The starting design is a helical minibinder of 93 residues, and it has no clearly defined seat on its target, an antibiotic biosynthesis monooxygenase. Every structure and binding outcome here is a computed prediction, not an experimental measurement.

The target sequence is: MIARMWRGPVRKAQKQAYIEYLKETGLSDYAHTSGNRGVWLLCQDKGAEVEFTTLTLWDSIESIKAFAGEDYERARYYPRDREFLTRFDPKVEHFEVVEVAPR

The starting design is: MSRYERQLKRIQGLNLDNLSKEEAEEVFAEVVNIAGGFADNPEAFELIQQFLREGNASDDPSAVLKRYIPLFIRAAEREDRREARRRGLGGSQ

Co-folded model of the target and the binder:
């Protein structure tokens, strides 16, 4: 199982609008991609900006390629992301999930 | 020629002056997504950030697209040359 982590900063005033945009775009696409096991949409107050994180879980790299394409390490940005994001990171991080400890 | 350079040249061949606002947003996102494929190059990384800033500062996204797409093509060409040199040097390692 693979975890995929993306981060993106947004001006604080646009926090709620970007949450709604992410629900329409990235979160919707995860629901339609075979092999996705879930997503956490997180945010952290950074003062003038809020930093969003999507932490997504996948069966395999092959599952991620169905979402992100063959060059799966690059981020996938949507048409209106530039209205919100103050920086585009072109690459995302991937992790082998070695343990999921139950409660 | 890498598929990234090929994809960018295809976009450059579009009539960028005739894009609707919505089409220009889609092309902007597509350019960023293609450039991500060679953004290990620090110049390409910084070029993406400049493209974002100018796109957001401009009321004319077609002009921003026409200005930046050739720059991304050159960055893709440079990365192709670096990759070719690394392959040619790999036998000495």
């Amino acid at each position: 199982m693979i975890a995929r982590m993306w981060r993106g900063p947004v001006r604080k005033a646009q926090k709620q609008a970007y949450i709604e945009y992410l629900k329409e775009t990235g979160l919707s696409d995860y629901a339609h991609t075979s092999g996705n096991r879930g997503v956490w949409l997180l945010c952290q107050d950074k003062g003038a900006e809020v930093e969003f994180t999507t932490l997504t879980l996948w069966d395999s790299i092959e599952s991620i390629k169905a979402f992100a394409g063959e060059d799966y390490e690059r981020a996938r940005y949507y048409p209106r992301d530039r209205e919100f994001l103050t920086r585009f990171d072109p690459k995302v991080e991937h992790f082998e999930v070695v343990e999921v400890a139950p409660r | 020629m890498s598929r990234y350079e090929r994809q960018l040249k295809r976009i450059q061949g579009l009539n960028l002056d005739n894009l609707s606002k919505e089409e220009a947003e889609e092309v902007f996102a597509e350019v960023v997504n293609i450039a991500g494929g060679f953004a290990d190059n620090p110049e390409a990384f910084e070029l993406i950030q400049q493209f974002l800033r100018e796109g957001n500062a401009s009321d004319d996204p077609s002009a921003v697209l026409k200005r930046y797409i050739p720059l991304f093509i050159r960055a893709a060409e440079r990365e192709d040359r670096r990759e070719a040199r690394r392959r040619g040097l790999g036998g000495s390692q």

Each design is made from the best one so far, the current lead, and is compared with it. Mutations are always in the binder.

The first design carries Asp40→Glu, in the loop after helix 2. For this variant, the predicted strength of binding shrinks. Glutamate keeps the negative charge and extends it by one carbon, but neither version docks in a dependable way, so contacts cannot explain the difference. The starting design remains the current lead.

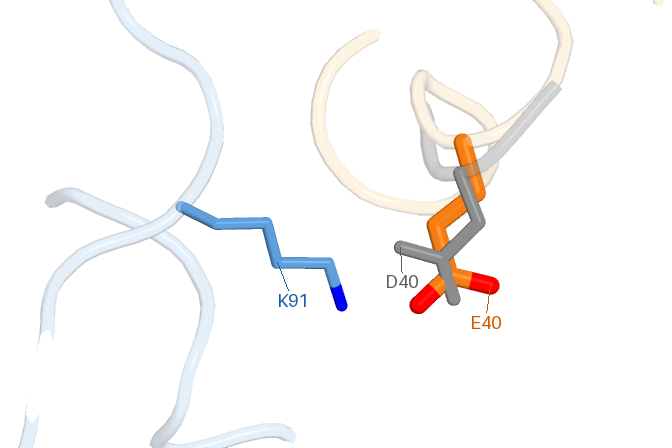
Asp40→Glu is shown near target Lys91, with the old side chain in gray, the new one in orange and the target in blue. In every panel, a dashed line is a polar contact in that particular model; the text goes by what most predictions agree on, which may be fewer bonds.

The Glu25→Met change, in helix 2, is predicted to hurt binding. It exchanges an acid for a flexible, nonpolar side chain of similar length. The binder's placement is uncertain both before and after, which leaves no particular interaction to blame, and the mutation is dropped.

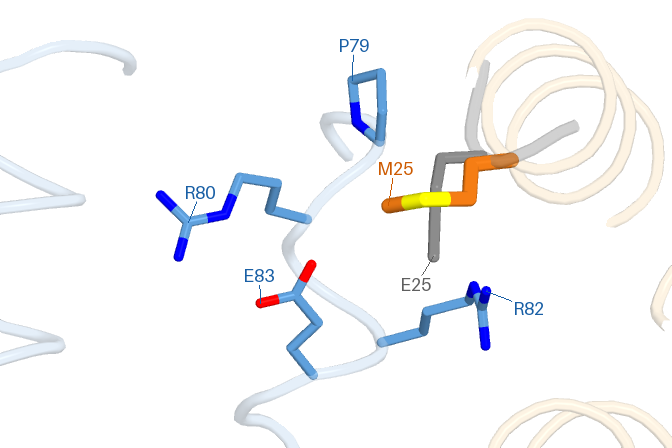
Glu25→Met is shown with target Pro79, Arg80, Arg82 and Glu83.

Introduce Gly36→Ala in helix 2 together with Pro61→Glu in helix 4, and what you get is an improvement in predicted binding. The binder now takes a definite position. Its Ala36 rests against target Arg74 and Pro90 and makes a backbone hydrogen bond to target Lys91, while its Glu61 forms a salt bridge with target Arg82. Alanine generally suits a helix better than glycine, and glutamate complements arginine's positive charge. Either mutation could be responsible, and both pass into the new lead.

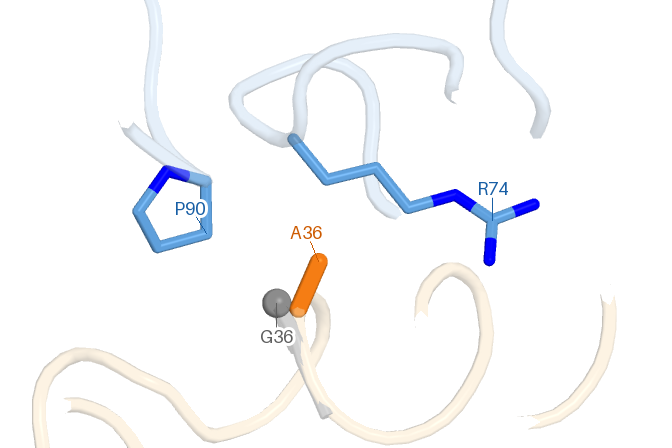
Gly36→Ala is shown beside target Arg74 and Pro90.

Under Glu25→Phe, modelled binding to the target is far worse. Binder Glu25 lies close to target Glu83, so removing its charge might seem attractive, yet with phenylalanine the complex loses its defined arrangement. The bulky ring may cost more than any relief from repulsion is worth. The current lead is unchanged.

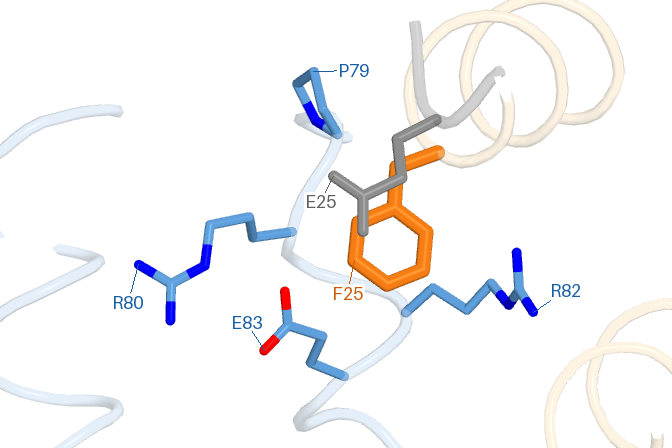
Glu25→Phe appears alongside target Pro79, Arg80, Arg82 and Glu83.

Ala29→Tyr, in helix 2, appears highly detrimental to predicted binding. The alanine's methyl group sits against target Tyr77 and Pro79, and with tyrosine there the binder no longer settles reliably. Probably the helix runs too close to the target at this point to admit an aromatic ring. Alanine stays.

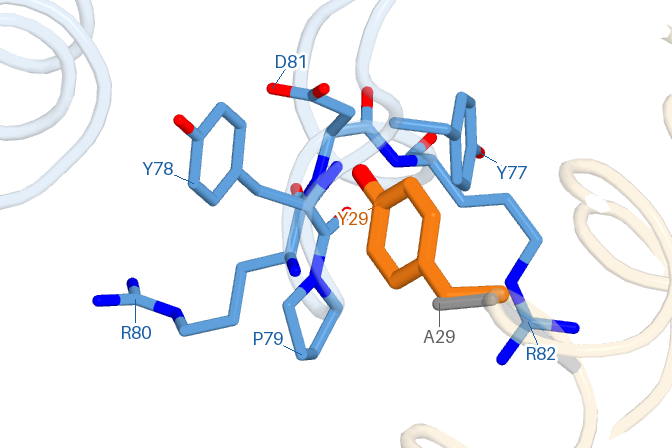
Ala29→Tyr is overlaid on the earlier design's pose, with the target stretch from Tyr77 to Arg82.

For the Ala29→Ile variant, the computed strength of binding shrinks sharply. The fit against target Tyr77 and Pro79 again gives way to an uncertain placement. Isoleucine is nonpolar and smaller than tyrosine, but it branches right beside the backbone. Together, the two substitutions suggest that small size matters more here than added hydrophobic surface, and the current lead keeps Ala29.

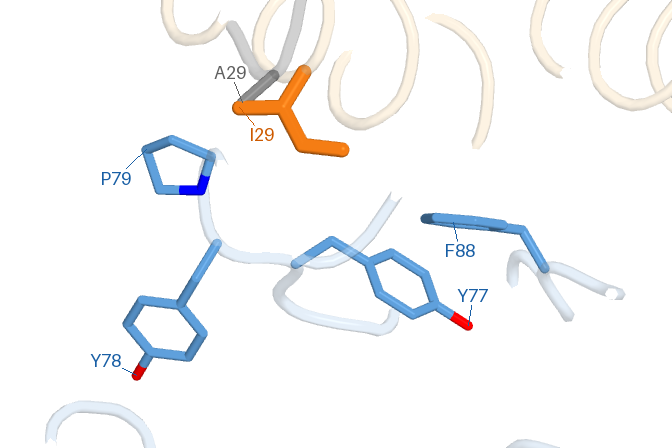
Ala29→Ile is shown among target Tyr77, Tyr78, Pro79 and Phe88.

The Glu25→Ser change helps predicted binding. Where glutamate holds a like charge near target Glu83, serine nestles against target Pro79 and hydrogen bonds to target Arg82. A short, neutral, polar side chain plausibly removes the repulsion without the bulk of methionine or phenylalanine. There are losses elsewhere: target Asp71 loses its salt bridge with binder Arg3 and its hydrogen bond with binder Tyr4, and the backbone bond from binder Ala36 to target Lys91 disappears. Even so, this design becomes the current lead.

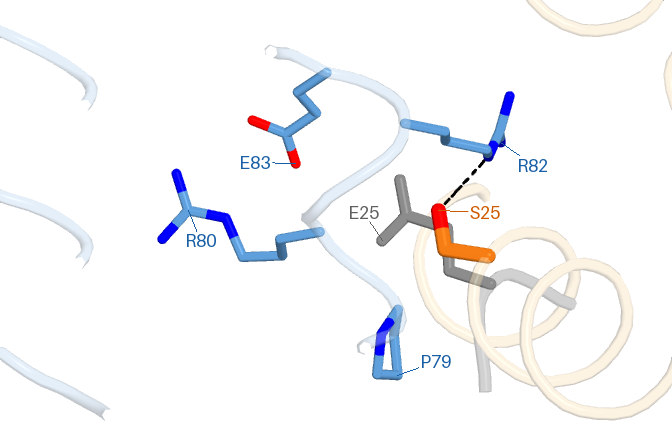
Glu25→Ser is drawn with target Pro79, Arg80, Arg82 and Glu83.

Under Asn56→Glu, in helix 3, binding is expected to be much worse. The asparagine only grazes target Arg82 and Leu85, and the glutamate variant has no trustworthy docking position. Such light contacts do not account for so large a loss, but they show that a nearby arginine does not guarantee a benefit from an acid. Asn56 is retained.

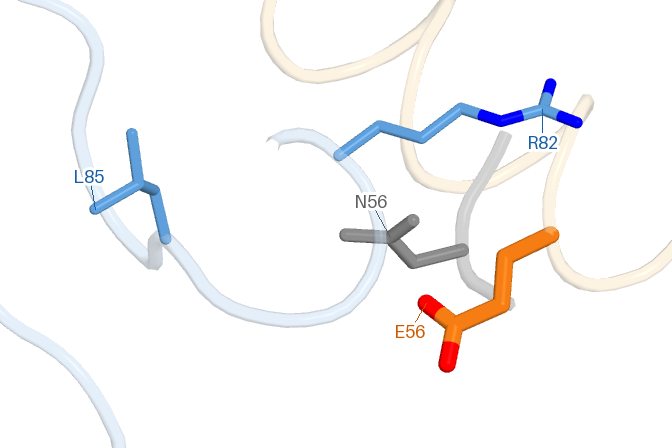
Asn56→Glu is shown near target Arg82 and Leu85.

The pairing of Ser25→Arg in helix 2 with Ile48→Lys in helix 3 appears strongly detrimental to modelled binding. In the current lead, the serine engages target Pro79 and Arg82 and the isoleucine brushes target Phe88; in the variant, the interface is unresolved. Arginine may crowd and repel target Arg82, while lysine puts a charge in place of a nonpolar group. Their effects cannot be separated, and neither is kept.

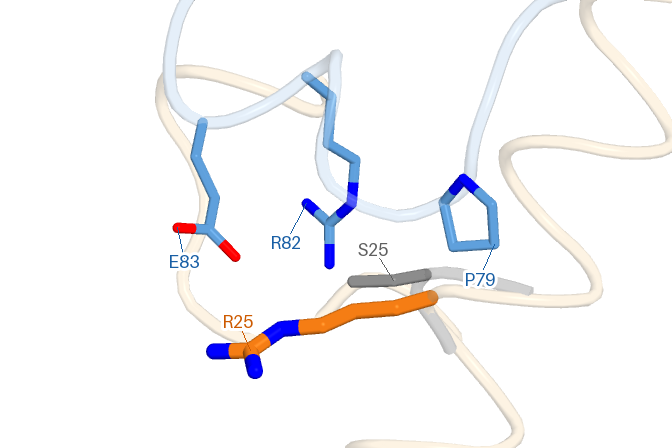
Ser25→Arg is superimposed on the earlier design's pose, beside target Pro79, Arg82 and Glu83.

For the Gly37→Tyr variant, predicted binding strength falls steeply. This helix 2 glycine makes only glancing contact with target Arg74, and after the mutation the binder cannot be placed with any assurance. Having no side chain may be what allows a close approach here, though the contacts alone do not establish that. Glycine stays.

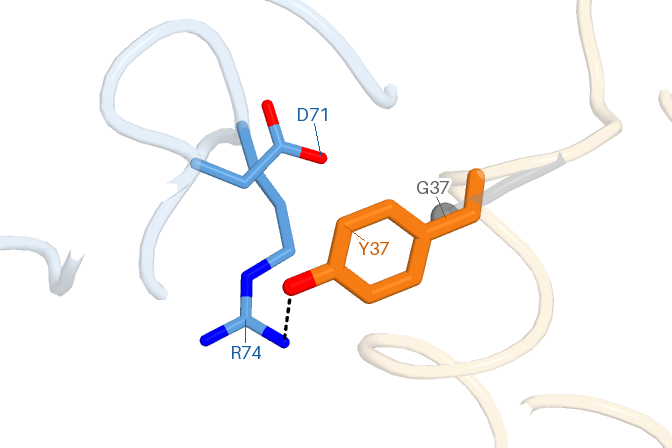
Gly37→Tyr is drawn with target Asp71 and Arg74.

The Gln49→Tyr change, in helix 3, badly hurts computed binding. Glutamine hydrogen bonds to the backbone of target Phe88, whereas tyrosine leaves the binder without a settled orientation. A backbone partner offers little freedom to adjust, and a rigid ring probably cannot put its hydroxyl where the flexible glutamine puts its amide. The current lead stands.

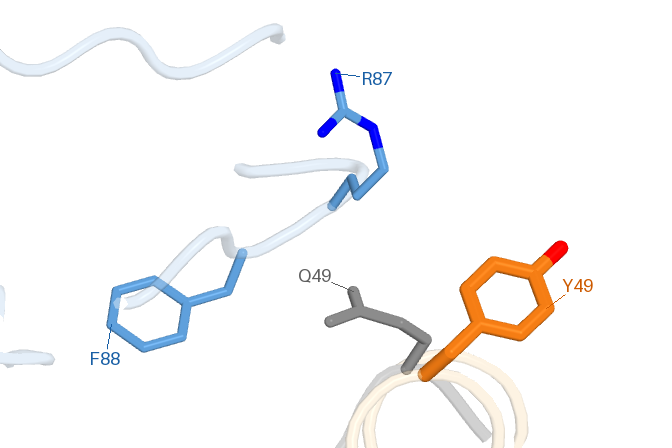
Gln49→Tyr is laid onto the earlier design's pose, next to target Arg87 and Phe88.

Introduce Ser25→Met along with Glu61→Ala, and what you get is a large decline in predicted binding. Both original residues hold target Arg82, the serine by a hydrogen bond and the glutamate by a salt bridge. Their nonpolar replacements cannot reproduce those interactions, and no clear complex emerges. This suggests that the arginine needs polar partners, without showing which mutation costs more. Both are discarded.

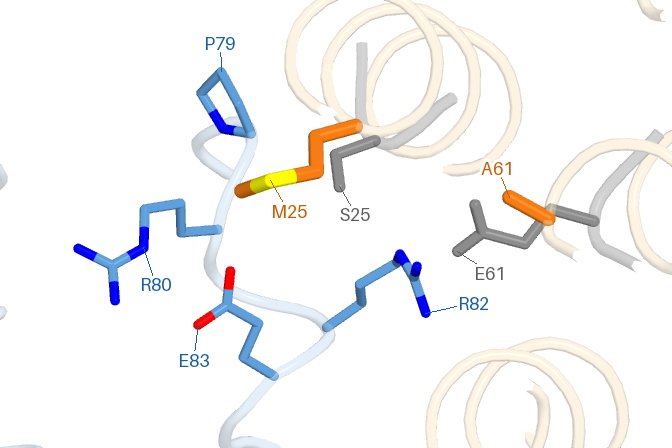
The Ser25→Met, Glu61→Ala design is shown in close-up with target Pro79, Arg80, Arg82 and Glu83.

Under Gln49→Ile, modelled binding is far worse. Isoleucine's side chain cannot make the hydrogen bond to the backbone of target Phe88, and the binder's position becomes doubtful. As with tyrosine at this site, losing the amide is a likely cause. The current lead keeps glutamine.

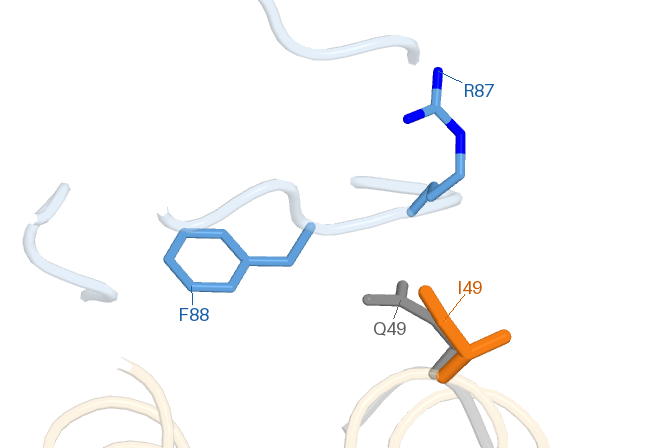
Gln49→Ile is overlaid on the earlier design's pose, with target Arg87 and Phe88.

Gln49→Asn appears inconsequential for predicted binding. Asparagine is a carbon shorter, but it retains the amide and still bonds to the backbone of target Phe88, consistent with that group being the useful feature. Target Arg74 also gains a hydrogen bond from the backbone of binder Ala36 and a salt bridge with binder Asp40. These bring no clear net advantage, so the current lead does not change.

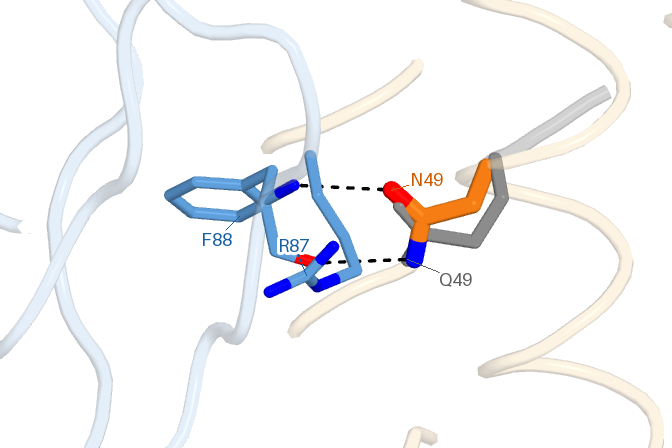
Gln49→Asn is shown beside target Arg87 and Phe88.

For the Gly55→Leu variant, in helix 3, the predicted strength of binding grows. Glycine scarcely reaches target Arg82, while leucine lies against it. Binder Leu52 also comes to rest on target Arg82 and Thr86, and binder Phe28 on target Phe88. In exchange, binder Ala29 and Val32 lose their packing with target Tyr77, and Val32 also parts from target Phe88. Arginine has a hydrocarbon stem beneath its charged tip, so leucine may help by covering nonpolar surface, and perhaps by steadying the helix. This design is the new lead.

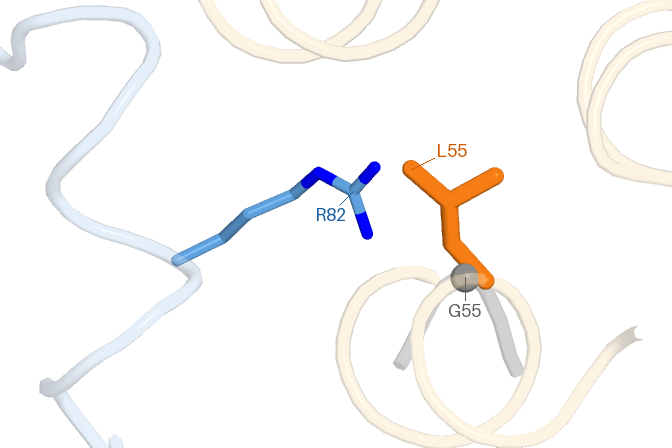
Gly55→Leu is drawn next to target Arg82.

The combined Ser25→Phe and Ala36→Trp change severely hurts computed binding. In the current lead, these small helix 2 residues fit closely, the serine against target Pro79 and Arg82 and the alanine against target Arg74 and Pro90. With large rings at both sites, the binder finds no convincing seat. Crowding is a reasonable inference, but phenylalanine at position 25 is already unfavorable alone, so tryptophan's share is unknown. Neither is carried forward.

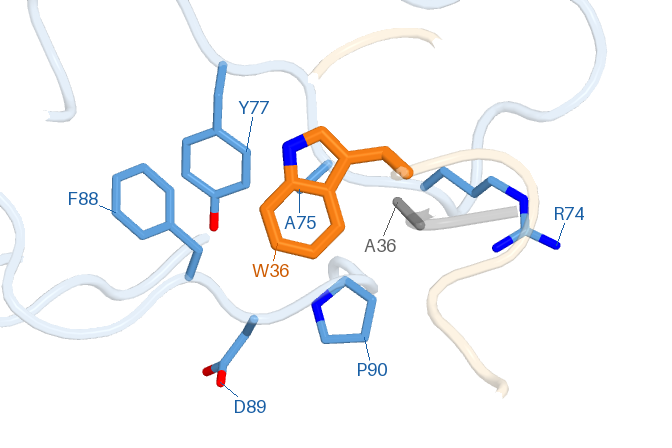
Ala36→Trp is shown among target Arg74, Ala75, Tyr77, Phe88, Asp89 and Pro90.

Introduce Gln49→Asn into the current lead, which now carries Leu55, and you get a decline in predicted binding. The hydrogen bond to the backbone of target Phe88 survives, and new packing appears between binder Val32 and target Phe88 and between binder Leu52 and target Arg87. The contacts do not explain the loss. A mutation that is neutral in one background can be costly in another, and Gln49 stays.

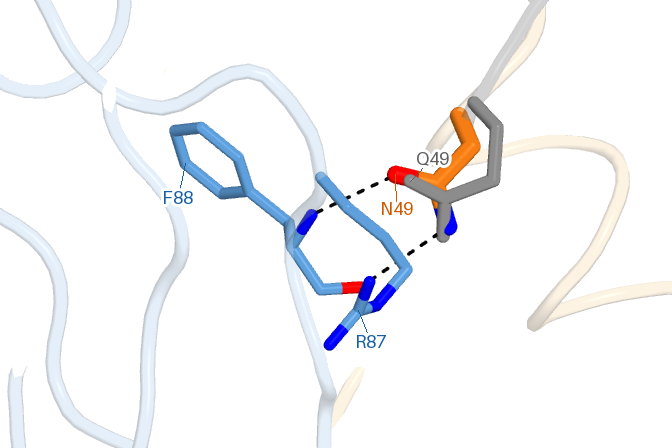
Gln49→Asn is drawn with target Arg87 and Phe88.

Under Leu52→Phe, in helix 3, modelled binding is essentially unaffected. Phenylalanine meets the same target residues as leucine: Arg82, Thr86 and Phe88. Binder Ala29 gains contact with target Tyr78, and binder Val32 with target Tyr77. The site seems to have room for a ring without rewarding the extra bulk, so the current lead keeps leucine.

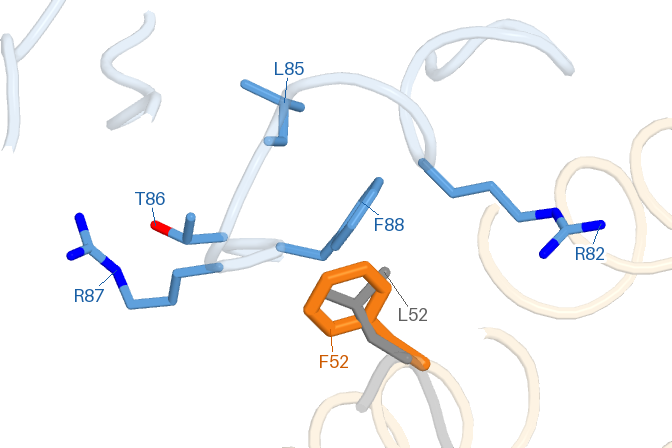
Leu52→Phe is shown with target Arg82, Leu85, Thr86, Arg87 and Phe88.

Leu52→Pro appears beneficial to predicted binding. Proline keeps the contact with target Phe88 but gives up those with target Arg82 and Thr86. Meanwhile, binder Ala29, Gln49 and Asn56 gain packing against target Tyr78, Phe88 and Arg82, respectively. Proline usually disrupts a helix because its backbone nitrogen cannot donate a hydrogen bond. Here its compact ring, or a slight bend in helix 3, may let its neighbors draw closer than leucine or phenylalanine allows. The mutation is kept.

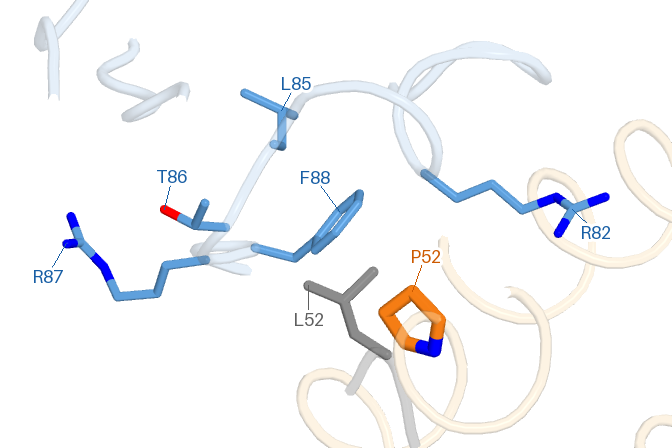
Leu52→Pro is shown with target Arg82, Leu85, Thr86, Arg87 and Phe88.

That design is the best overall. It carries Glu25→Ser, Gly36→Ala, Leu52→Pro, Gly55→Leu and Pro61→Glu, and it is predicted to bind far better than the starting design, through a confidently modelled interface.

Its sequence is: MSRYERQLKRIQGLNLDNLSKEEASEVFAEVVNIAAGFADNPEAFELIQQFPRELNASDDESAVLKRYIPLFIRAAEREDRREARRRGLGGSQ

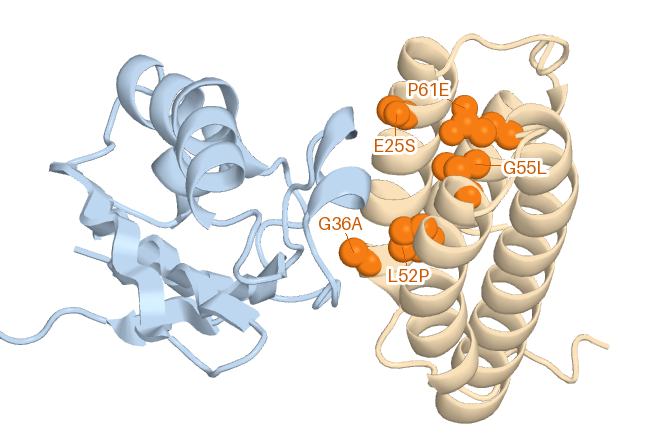
The whole final complex has the target in pale blue, the binder in pale orange and the side chains that differ from the start as orange spheres.

The predictions favor a binder that lays helices 2 and 3 along the target's surface from Arg74 to Pro90 and surrounds target Arg82 with mixed chemistry. Binder Ser25 and Asn56 offer that arginine hydrogen bonds, Glu61 offers an opposite charge, and Phe28 and Leu55 offer nonpolar cover.

Along helix 2, they favor small side chains: serine at 25 and alanine at 29 against target Pro79, and probably alanine at 36 against target Arg74 and Pro90, although that position is never varied alone. Along helix 3, they favor an amide at 49, preferably glutamine, to reach the backbone of target Phe88. Position 52 takes a nonpolar residue against the same phenylalanine, with proline ahead of leucine and phenylalanine in this scaffold.

Other contacts support the modelled interface but are untested by mutation. Binder Arg3 and Tyr4 once again engage target Asp71, and binder Asn33 meets target Arg74, Arg76 and Tyr77. Binder Ala39 and Phe45 cover target Pro90, and binder Arg53 bonds to the backbone of target Thr86.

The predictions argue against long or bulky side chains at binder positions 25 and 29, an acid facing target Glu83, tyrosine at 37, glutamate at 56, loss of the amide at 49, and swapping the polar partners of target Arg82 for nonpolar ones.